The target is D-alanyl carrier protein 1 of Lactiplantibacillus plantarum, a small protein that carries D-alanine for the modification of teichoic acids. The site addressed here is a largely helical surface with a nonpolar centre and a polar rim.

Target sequence: MTMDDTKATVLSILADLTGEDVSSNMDVNLFDEGILDSMGSVQLLLELQNQLGIEVPVSEFQRSEWDTPAKIVAKVENLQ

Starting minibinder, 73 residues: SPVEEEEARAIIAELQRERPGFVRALALFESAEEVRRFFYEVAEGGDFSPRVIPALAYEIGRLAEERRRRENK

Predicted starting complex, target first:
């Protein structure tokens, strides 16, 4: 999986979970704007595992590290 | 208790109807303590009713026990 493929997959997961195309606003705070909630956060971690093989233990999740599309993409790219 | 168990089941059934992907994602939790930490400390939006997080913790305890039984067979 290339980094372009990884970014596209993460953005697709986010769009599916939130119902919004987040690719046009990579710096939006997903939690402050109500785009992603705590239930969606757990679903995100499951989809990252299922689609990208990224295992993020829920005990390691930190809202401040995952609160924009840009941060999520960067986090996933670092974990591959 | 039977009352807590019945209410937890009702809450989980409603979540299964509204958010089936979230109910599947509960498998990522390995303990009731992880559920409580995640939803009380990480999810600052706090929009759950007081009974939801205890119900999730109950379901995770049940799922973790089922996984342990399967692994021992």
């Amino acid at each position: 999986m290339t980094m372009d493929d990884t970014k596209a997959t993460v953005l697709s997961i986010l769009a599916d979970l939130t119902g919004e195309d987040v690719s046009s606003n990579m710096d939006v705070n997903l939690f402050d704007e109500g785009i992603l909630d705590s239930m969606g956060s757990v679903q995100l971690l499951l989809e990252l595992q299922n689609q990208l093989g990224i295992e993020v233990p829920v005990s390691e999740f930190q809202r401040s590290e995952w609160d924009t599309p840009a941060k999520i993409v960067a986090k996933v790219e670092n974990l591959q | 208790s039977p009352v807590e168990e019945e209410e937890a089941r009702a809450i989980i059934a409603e979540l299964q109807r509204e958010r089936p992907g979230f109910v599947r994602a509960l498998a990522l939790f390995e303990s009731a303590e992880e559920v409580r930490r995640f939803f009380y400390e990480v999810a600052e939006g706090g929009d759950f009713s007081p009974r939801v997080i205890p119900a999730l913790a109950y379901e995770i305890g049940r799922l973790a026990e089922e996984r342990r039984r399967r692994e021992n067979k």

On the target, one helix presents Ser38, Met39, Val42, Gln43, Leu45 and Leu46, with Asp37 just before it and Val58, Ser59, Phe61 and Arg63 alongside. The binder meets them with its second and third helices and the adjoining loops. All structures are computer models, and all effects on binding are predicted from them, not measured. Each round is compared with the parent, the best design so far, and its mutations are kept only if the variant becomes the new parent.

The first round combines tryptophan in place of Leu15, lysine in place of Phe22, histidine in place of Arg37 and glutamine in place of Glu44, and what it produces is much weaker predicted binding. In the binder's second helix, Phe22 covers the target's Met39, Val42 and Gln43; lysine hydrogen-bonds to Gln43 but leaves Val42. The binder's Arg19 also loses Met39 and Gln43, while the tryptophan settles against Met39. A charge beside a nonpolar patch may be costly, but the four effects cannot be separated.

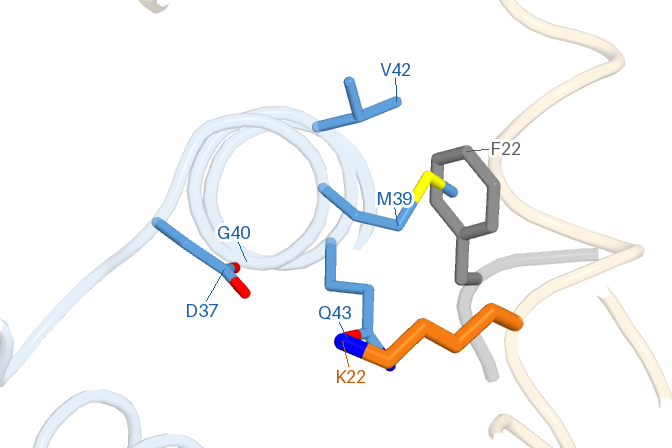
Lysine (orange) in place of Phe22 (gray), with the target's Met39, Val42 and Gln43 among the residues in blue. Each close-up shows one of several predicted models, with close polar atoms joined by dashes; the text counts only contacts that most of the models share.

Introduce phenylalanine in place of Leu28, isoleucine in place of Phe38, methionine in place of Phe39 and lysine in place of Gly45, and what you get is a steep decline in predicted binding. In the parent, the first three positions together cover much of the site, including the target's Val42, Leu45, Val58 and Phe61. The variant cannot be placed reliably on the target, so a disrupted nonpolar fit is only an inference.

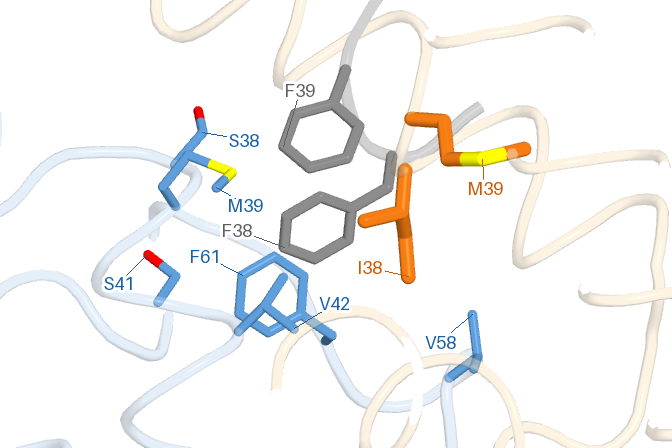
Isoleucine in place of Phe38 and methionine in place of Phe39, with the target's Ser38, Val42, Val58 and Phe61.

Applied to this binder, phenylalanine in place of Arg37 is predicted to be neutral. The third-helix arginine donates a hydrogen bond to the backbone of the target's Ser59, which the ring only grazes. Either that bond is worth little, or small gains elsewhere offset it.

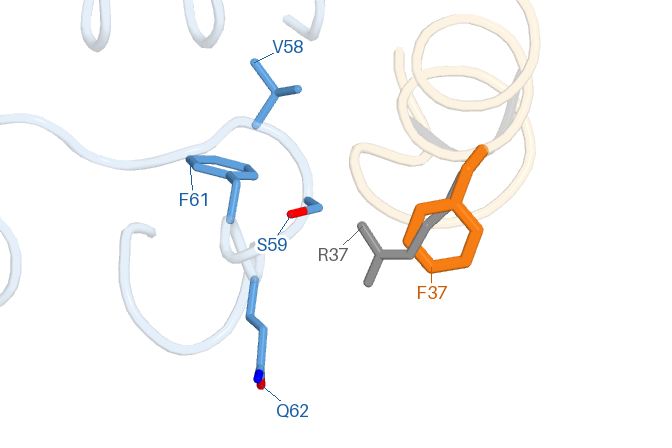
Phenylalanine in place of Arg37, near the target's Val58, Ser59 and Phe61.

Predicted binding with isoleucine in place of Phe48: improved, and the variant becomes the parent. Both side chains reach from a binder loop to the target's Met39. With isoleucine, however, the neighbouring Asp47 hydrogen-bonds to the backbone of the target's Ser38, and the binder's Leu15 closes on Met39. The smaller residue may let the loop sit better against the start of the target helix.

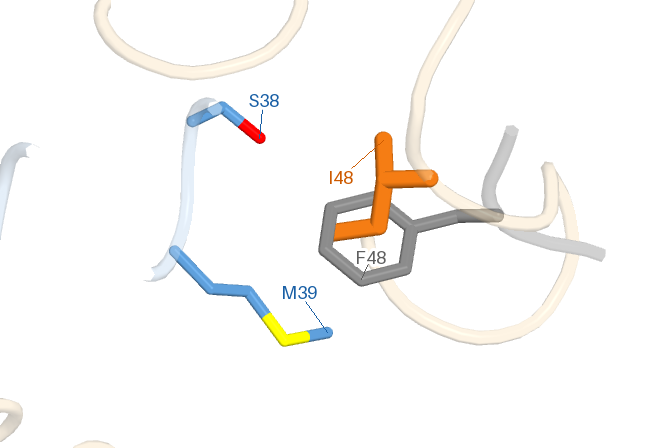
Isoleucine in place of Phe48, beside the target's Ser38 and Met39.

What leucine in place of Phe38 produces is far weaker modelled binding. From the third helix, the ring spans the target's Val42, Val58 and Phe61, whereas leucine reaches only Val58. Nonpolar character alone is apparently insufficient, and the breadth of the ring seems needed to bridge the site.

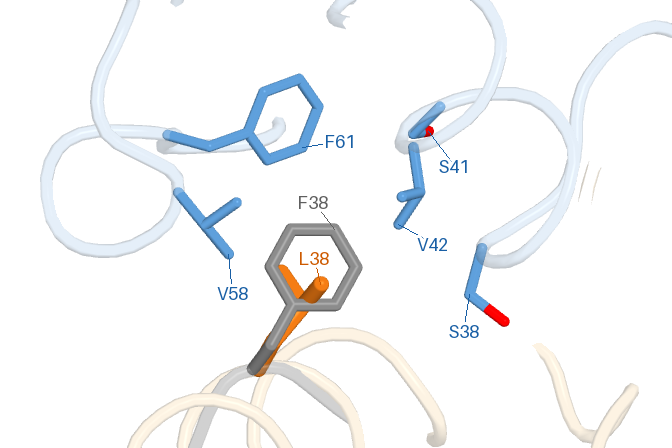
Leucine in place of Phe38, facing the target's Val42, Val58 and Phe61.

Put valine in place of Phe22 and you get no real shift in predicted binding. Valine keeps the target's Met39 and Gln43 and gives up its Val42, suggesting that this ring's extra reach is dispensable. The parent is retained.

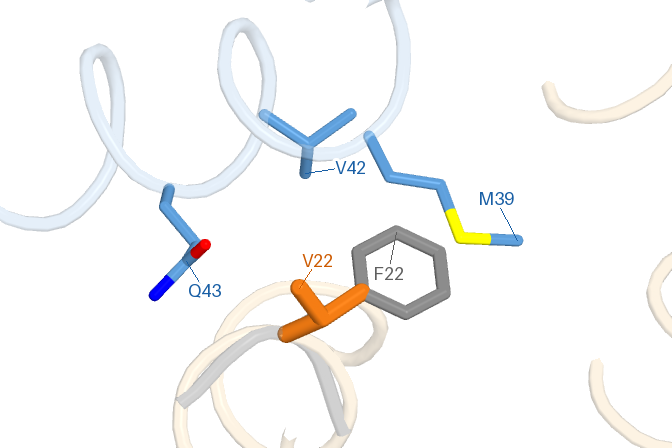
Valine in place of Phe22, with the target's Met39, Val42 and Gln43.

Arginine in place of Gln16 is predicted to be neutral for binding. Neither side chain makes a lasting contact from this first-helix position, so the added charge has no evident partner on the target.

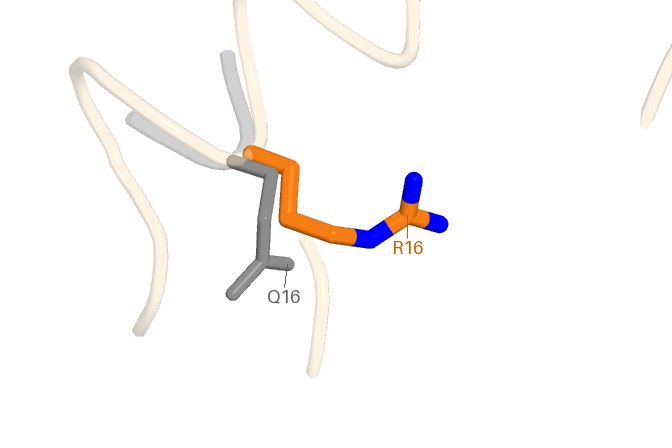
Arginine in place of Gln16, with no target residue near enough to show.

Computed binding with histidine in place of Arg19: essentially unchanged. The loop arginine forms a salt bridge with the target's Asp37, hydrogen-bonds to Gln43 and lies against Met39. Histidine keeps only the Met39 contact. Polar bonds at a rim compete with water, which may explain why their loss costs so little.

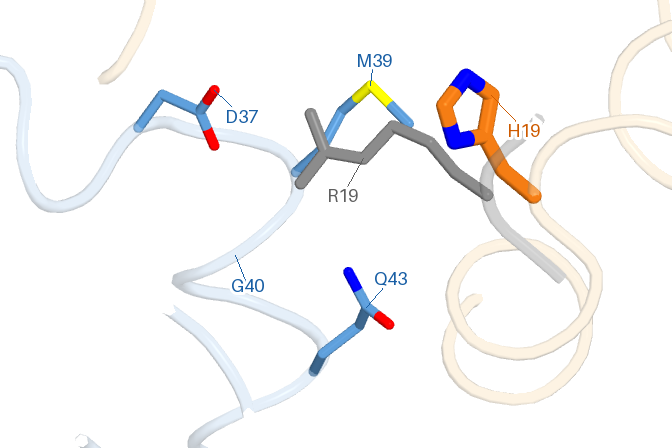
Histidine in place of Arg19, near the target's Asp37, Met39 and Gln43.

Methionine in place of Phe29 produces much weaker predicted binding. Both residues reach the target's Val42 and Val58 from the loop after the binder's second helix, so their partners alone do not explain the drop. Elsewhere, the binder's Phe22 loses the target's Val42, and its Glu34 loses Val58. A rigid ring may brace this region better than a flexible chain.

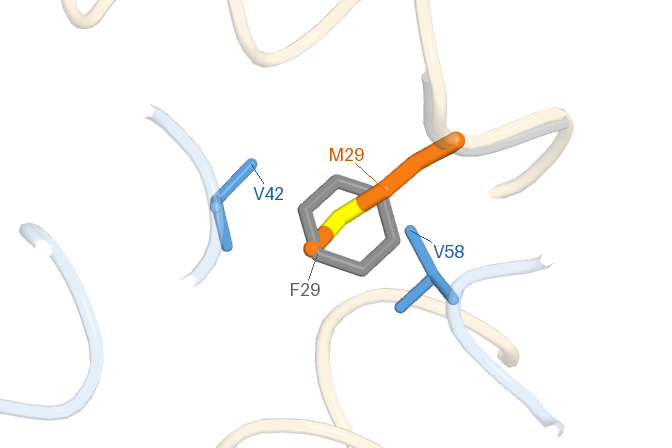
Methionine in place of Phe29, against the target's Val42 and Val58.

Introduce glutamate in place of Arg9, arginine in place of Ala27, alanine in place of Val35 and alanine in place of Ile60, and you get a slight improvement in predicted binding. All four pass into the new parent. Only Arg27, in the second helix, gains a direct contact, laying its long side chain against the target's Leu46. The others could act through the binder's own packing or charge, so no single mutation can take the credit.

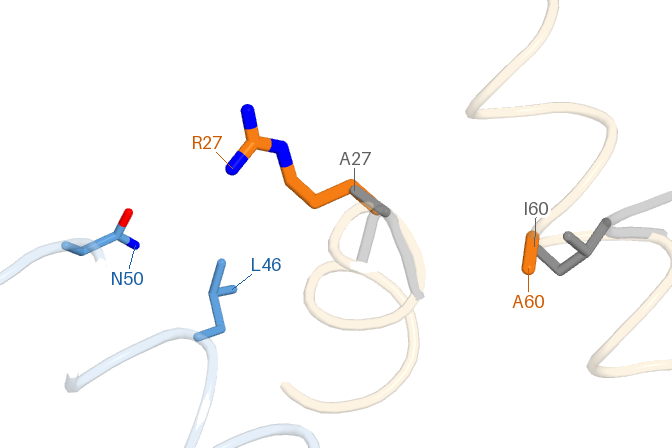
Arginine in place of Ala27 and alanine in place of Ile60, with the target's Leu46 and Asn50.

Applied together, threonine in place of Gly21, isoleucine in place of Arg24, tyrosine in place of Glu34 and valine in place of Phe38 are predicted to be highly detrimental. Valine falls short of the target's Phe61, tyrosine only brushes Val58, and the binder shifts, taking its Phe22 and Ala25 off the target's Val42. Threonine does gain a hydrogen bond to the target's Gln43. Given the earlier leucine variant, the missing ring is a likely contributor, though it is not isolated here.

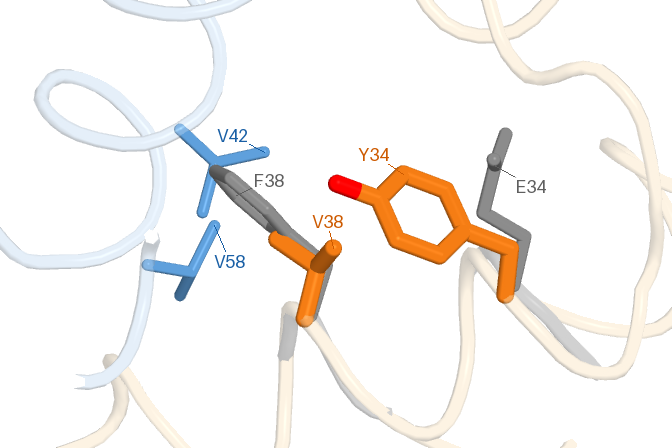
Valine in place of Phe38 and tyrosine in place of Glu34, by the target's Val42 and Val58, with the parent overlaid on the new pose.

Predicted binding with arginine in place of Gln16, now in the current parent: unchanged again. The position still holds no steady contact with the target, and minor rearrangements elsewhere have no apparent net effect.

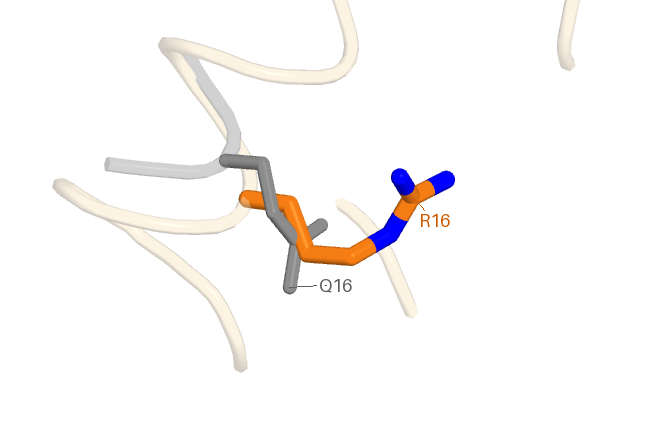
Arginine in place of Gln16, too far from the target for any of its residues to appear.

What phenylalanine in place of Tyr58 produces is practically unaltered binding in the model. This residue of the binder's fourth helix has no stable partner on the target, with or without its hydroxyl group.

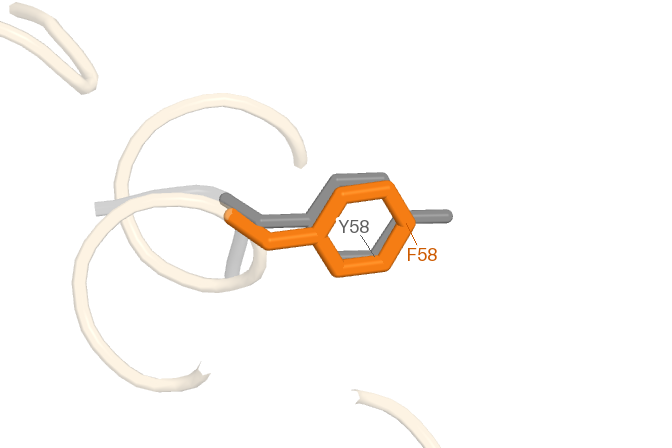
Phenylalanine in place of the binder's Tyr58, with no target residue in range.

Introduce threonine in place of Gly21 by itself, and predicted binding scarcely moves. Glycine, early in the second helix, only skims the target's Gln43, while threonine hydrogen-bonds to it. The new bond may merely replace one with water. The result also suggests that threonine alone does not account for the decline when it comes with three other mutations.

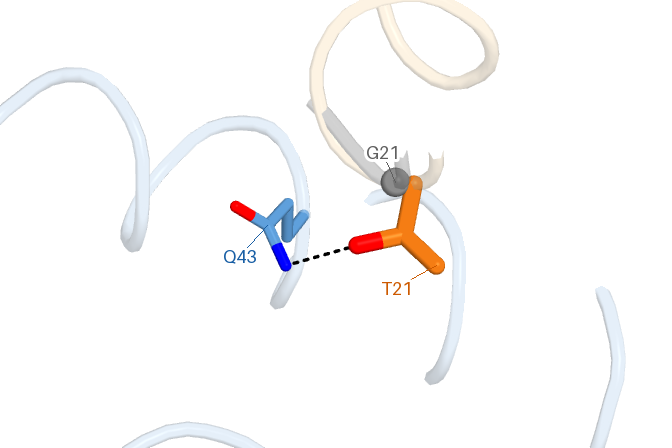
Threonine in place of Gly21, beside the target's Gln43.

Applied as a set, asparagine in place of Arg19, valine in place of Leu28, threonine in place of the binder's Val42 and serine in place of Asp47 are predicted to be detrimental. Asparagine forfeits the salt bridge to the target's Asp37, and threonine no longer rests on its Phe61. Serine trades hydrogen bonds to the target's Ser38 for one to Asp37, while valine preserves the contacts with Leu45 and Val58. Several modest losses may be adding up.

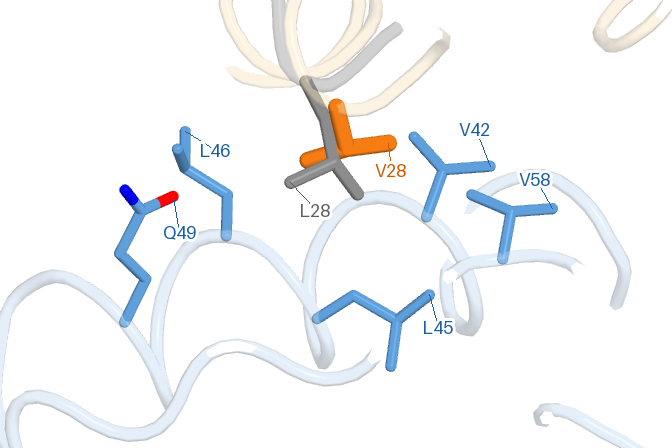
Valine in place of Leu28, among the target's Leu45, Leu46 and Val58.

Predicted binding with valine in place of Phe22, tried in the current parent: slightly improved, and the mutation is carried forward. Valine releases the target's Val42 and Gln43 and holds only Met39, against which the binder's Phe39 and Leu56 now also settle as Arg19 withdraws. The smaller side chain may allow a closer nonpolar enclosure of the methionine. Since the same mutation is neutral in an earlier parent, its small benefit seems to depend on context.

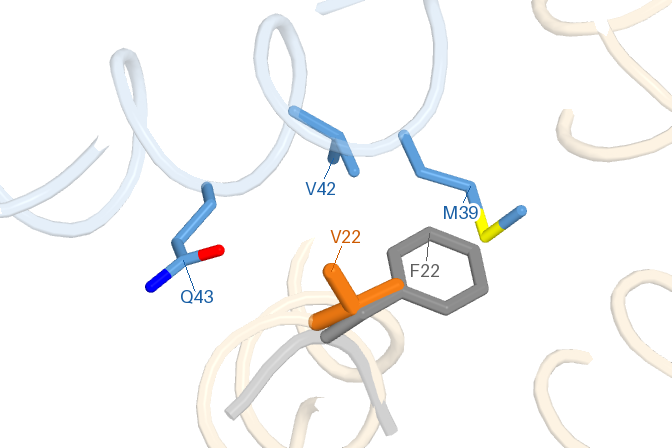
Valine in place of Phe22, opposite the target's Met39, Val42 and Gln43.

What valine in place of Phe39 produces is far weaker computed binding. The third-helix ring touches the target's Ser38, Met39 and Val42, and valine retains only the last. The binder shifts, and its Leu28 leaves the target's Leu45 and Val58, which suggests that the ring helps seat the whole interface.

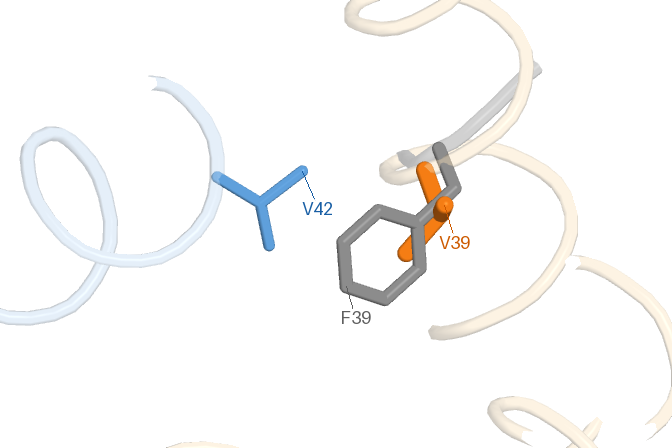
Valine in place of Phe39, by the target's Val42, with the parent overlaid on the new pose.

Put leucine in place of Val3 and you get no appreciable shift in predicted binding. Neither residue engages the target from this position near the binder's amino terminus, and the parent stands.

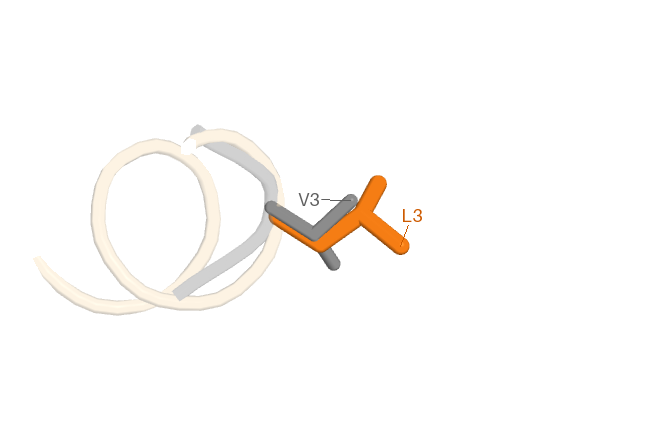
Leucine in place of Val3, with no target residue close enough to draw.

The best design of the series therefore carries glutamate in place of Arg9, valine in place of Phe22, arginine in place of Ala27, isoleucine in place of Phe48, and alanine in place of both Val35 and Ile60. It is predicted to bind far better than the starting design, and its interface is modelled with confidence.

Its sequence: SPVEEEEAEAIIAELQRERPGVVRALRLFESAEEARRFFYEVAEGGDISPRVIPALAYEAGRLAEERRRRENK

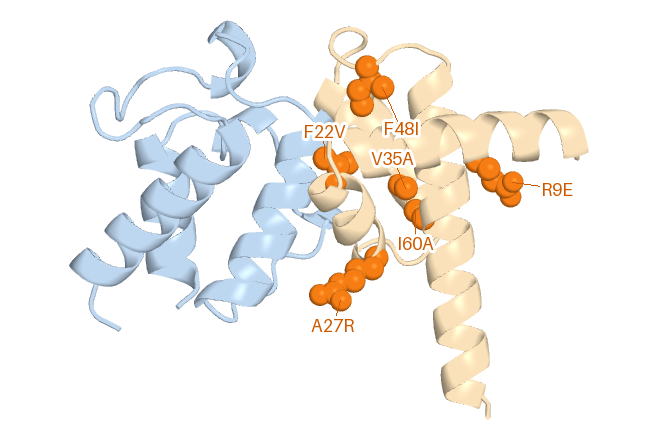
The final complex, with the target pale blue, the binder pale orange and the side chains that differ from the start as orange spheres.

Against this target, the predictions favor above all three aromatic rings around the target's Val42. The binder's Phe29 links it to Val58, Phe38 to Val58 and Phe61, and Phe39 to Ser38 and Met39. Each single replacement tried at these positions sharply weakens predicted binding, although every substitute is nonpolar. The binder's Ala25, Leu28 and Val42 extend this surface, and its Asp47 hydrogen-bonds to the target's Ser38, but none of these is tested alone.

Around the target's Met39, the models prefer aliphatic side chains: isoleucine at binder position 48 and, more marginally, valine at 22, supported by Leu15 and Leu56. Individual polar bonds from binder positions 19, 21 and 37 make little predicted difference, as do single mutations away from the interface. What the predictions advise against is exchanging the central rings for smaller or more flexible side chains, a loss that an extra hydrogen bond at the rim is not expected to repay.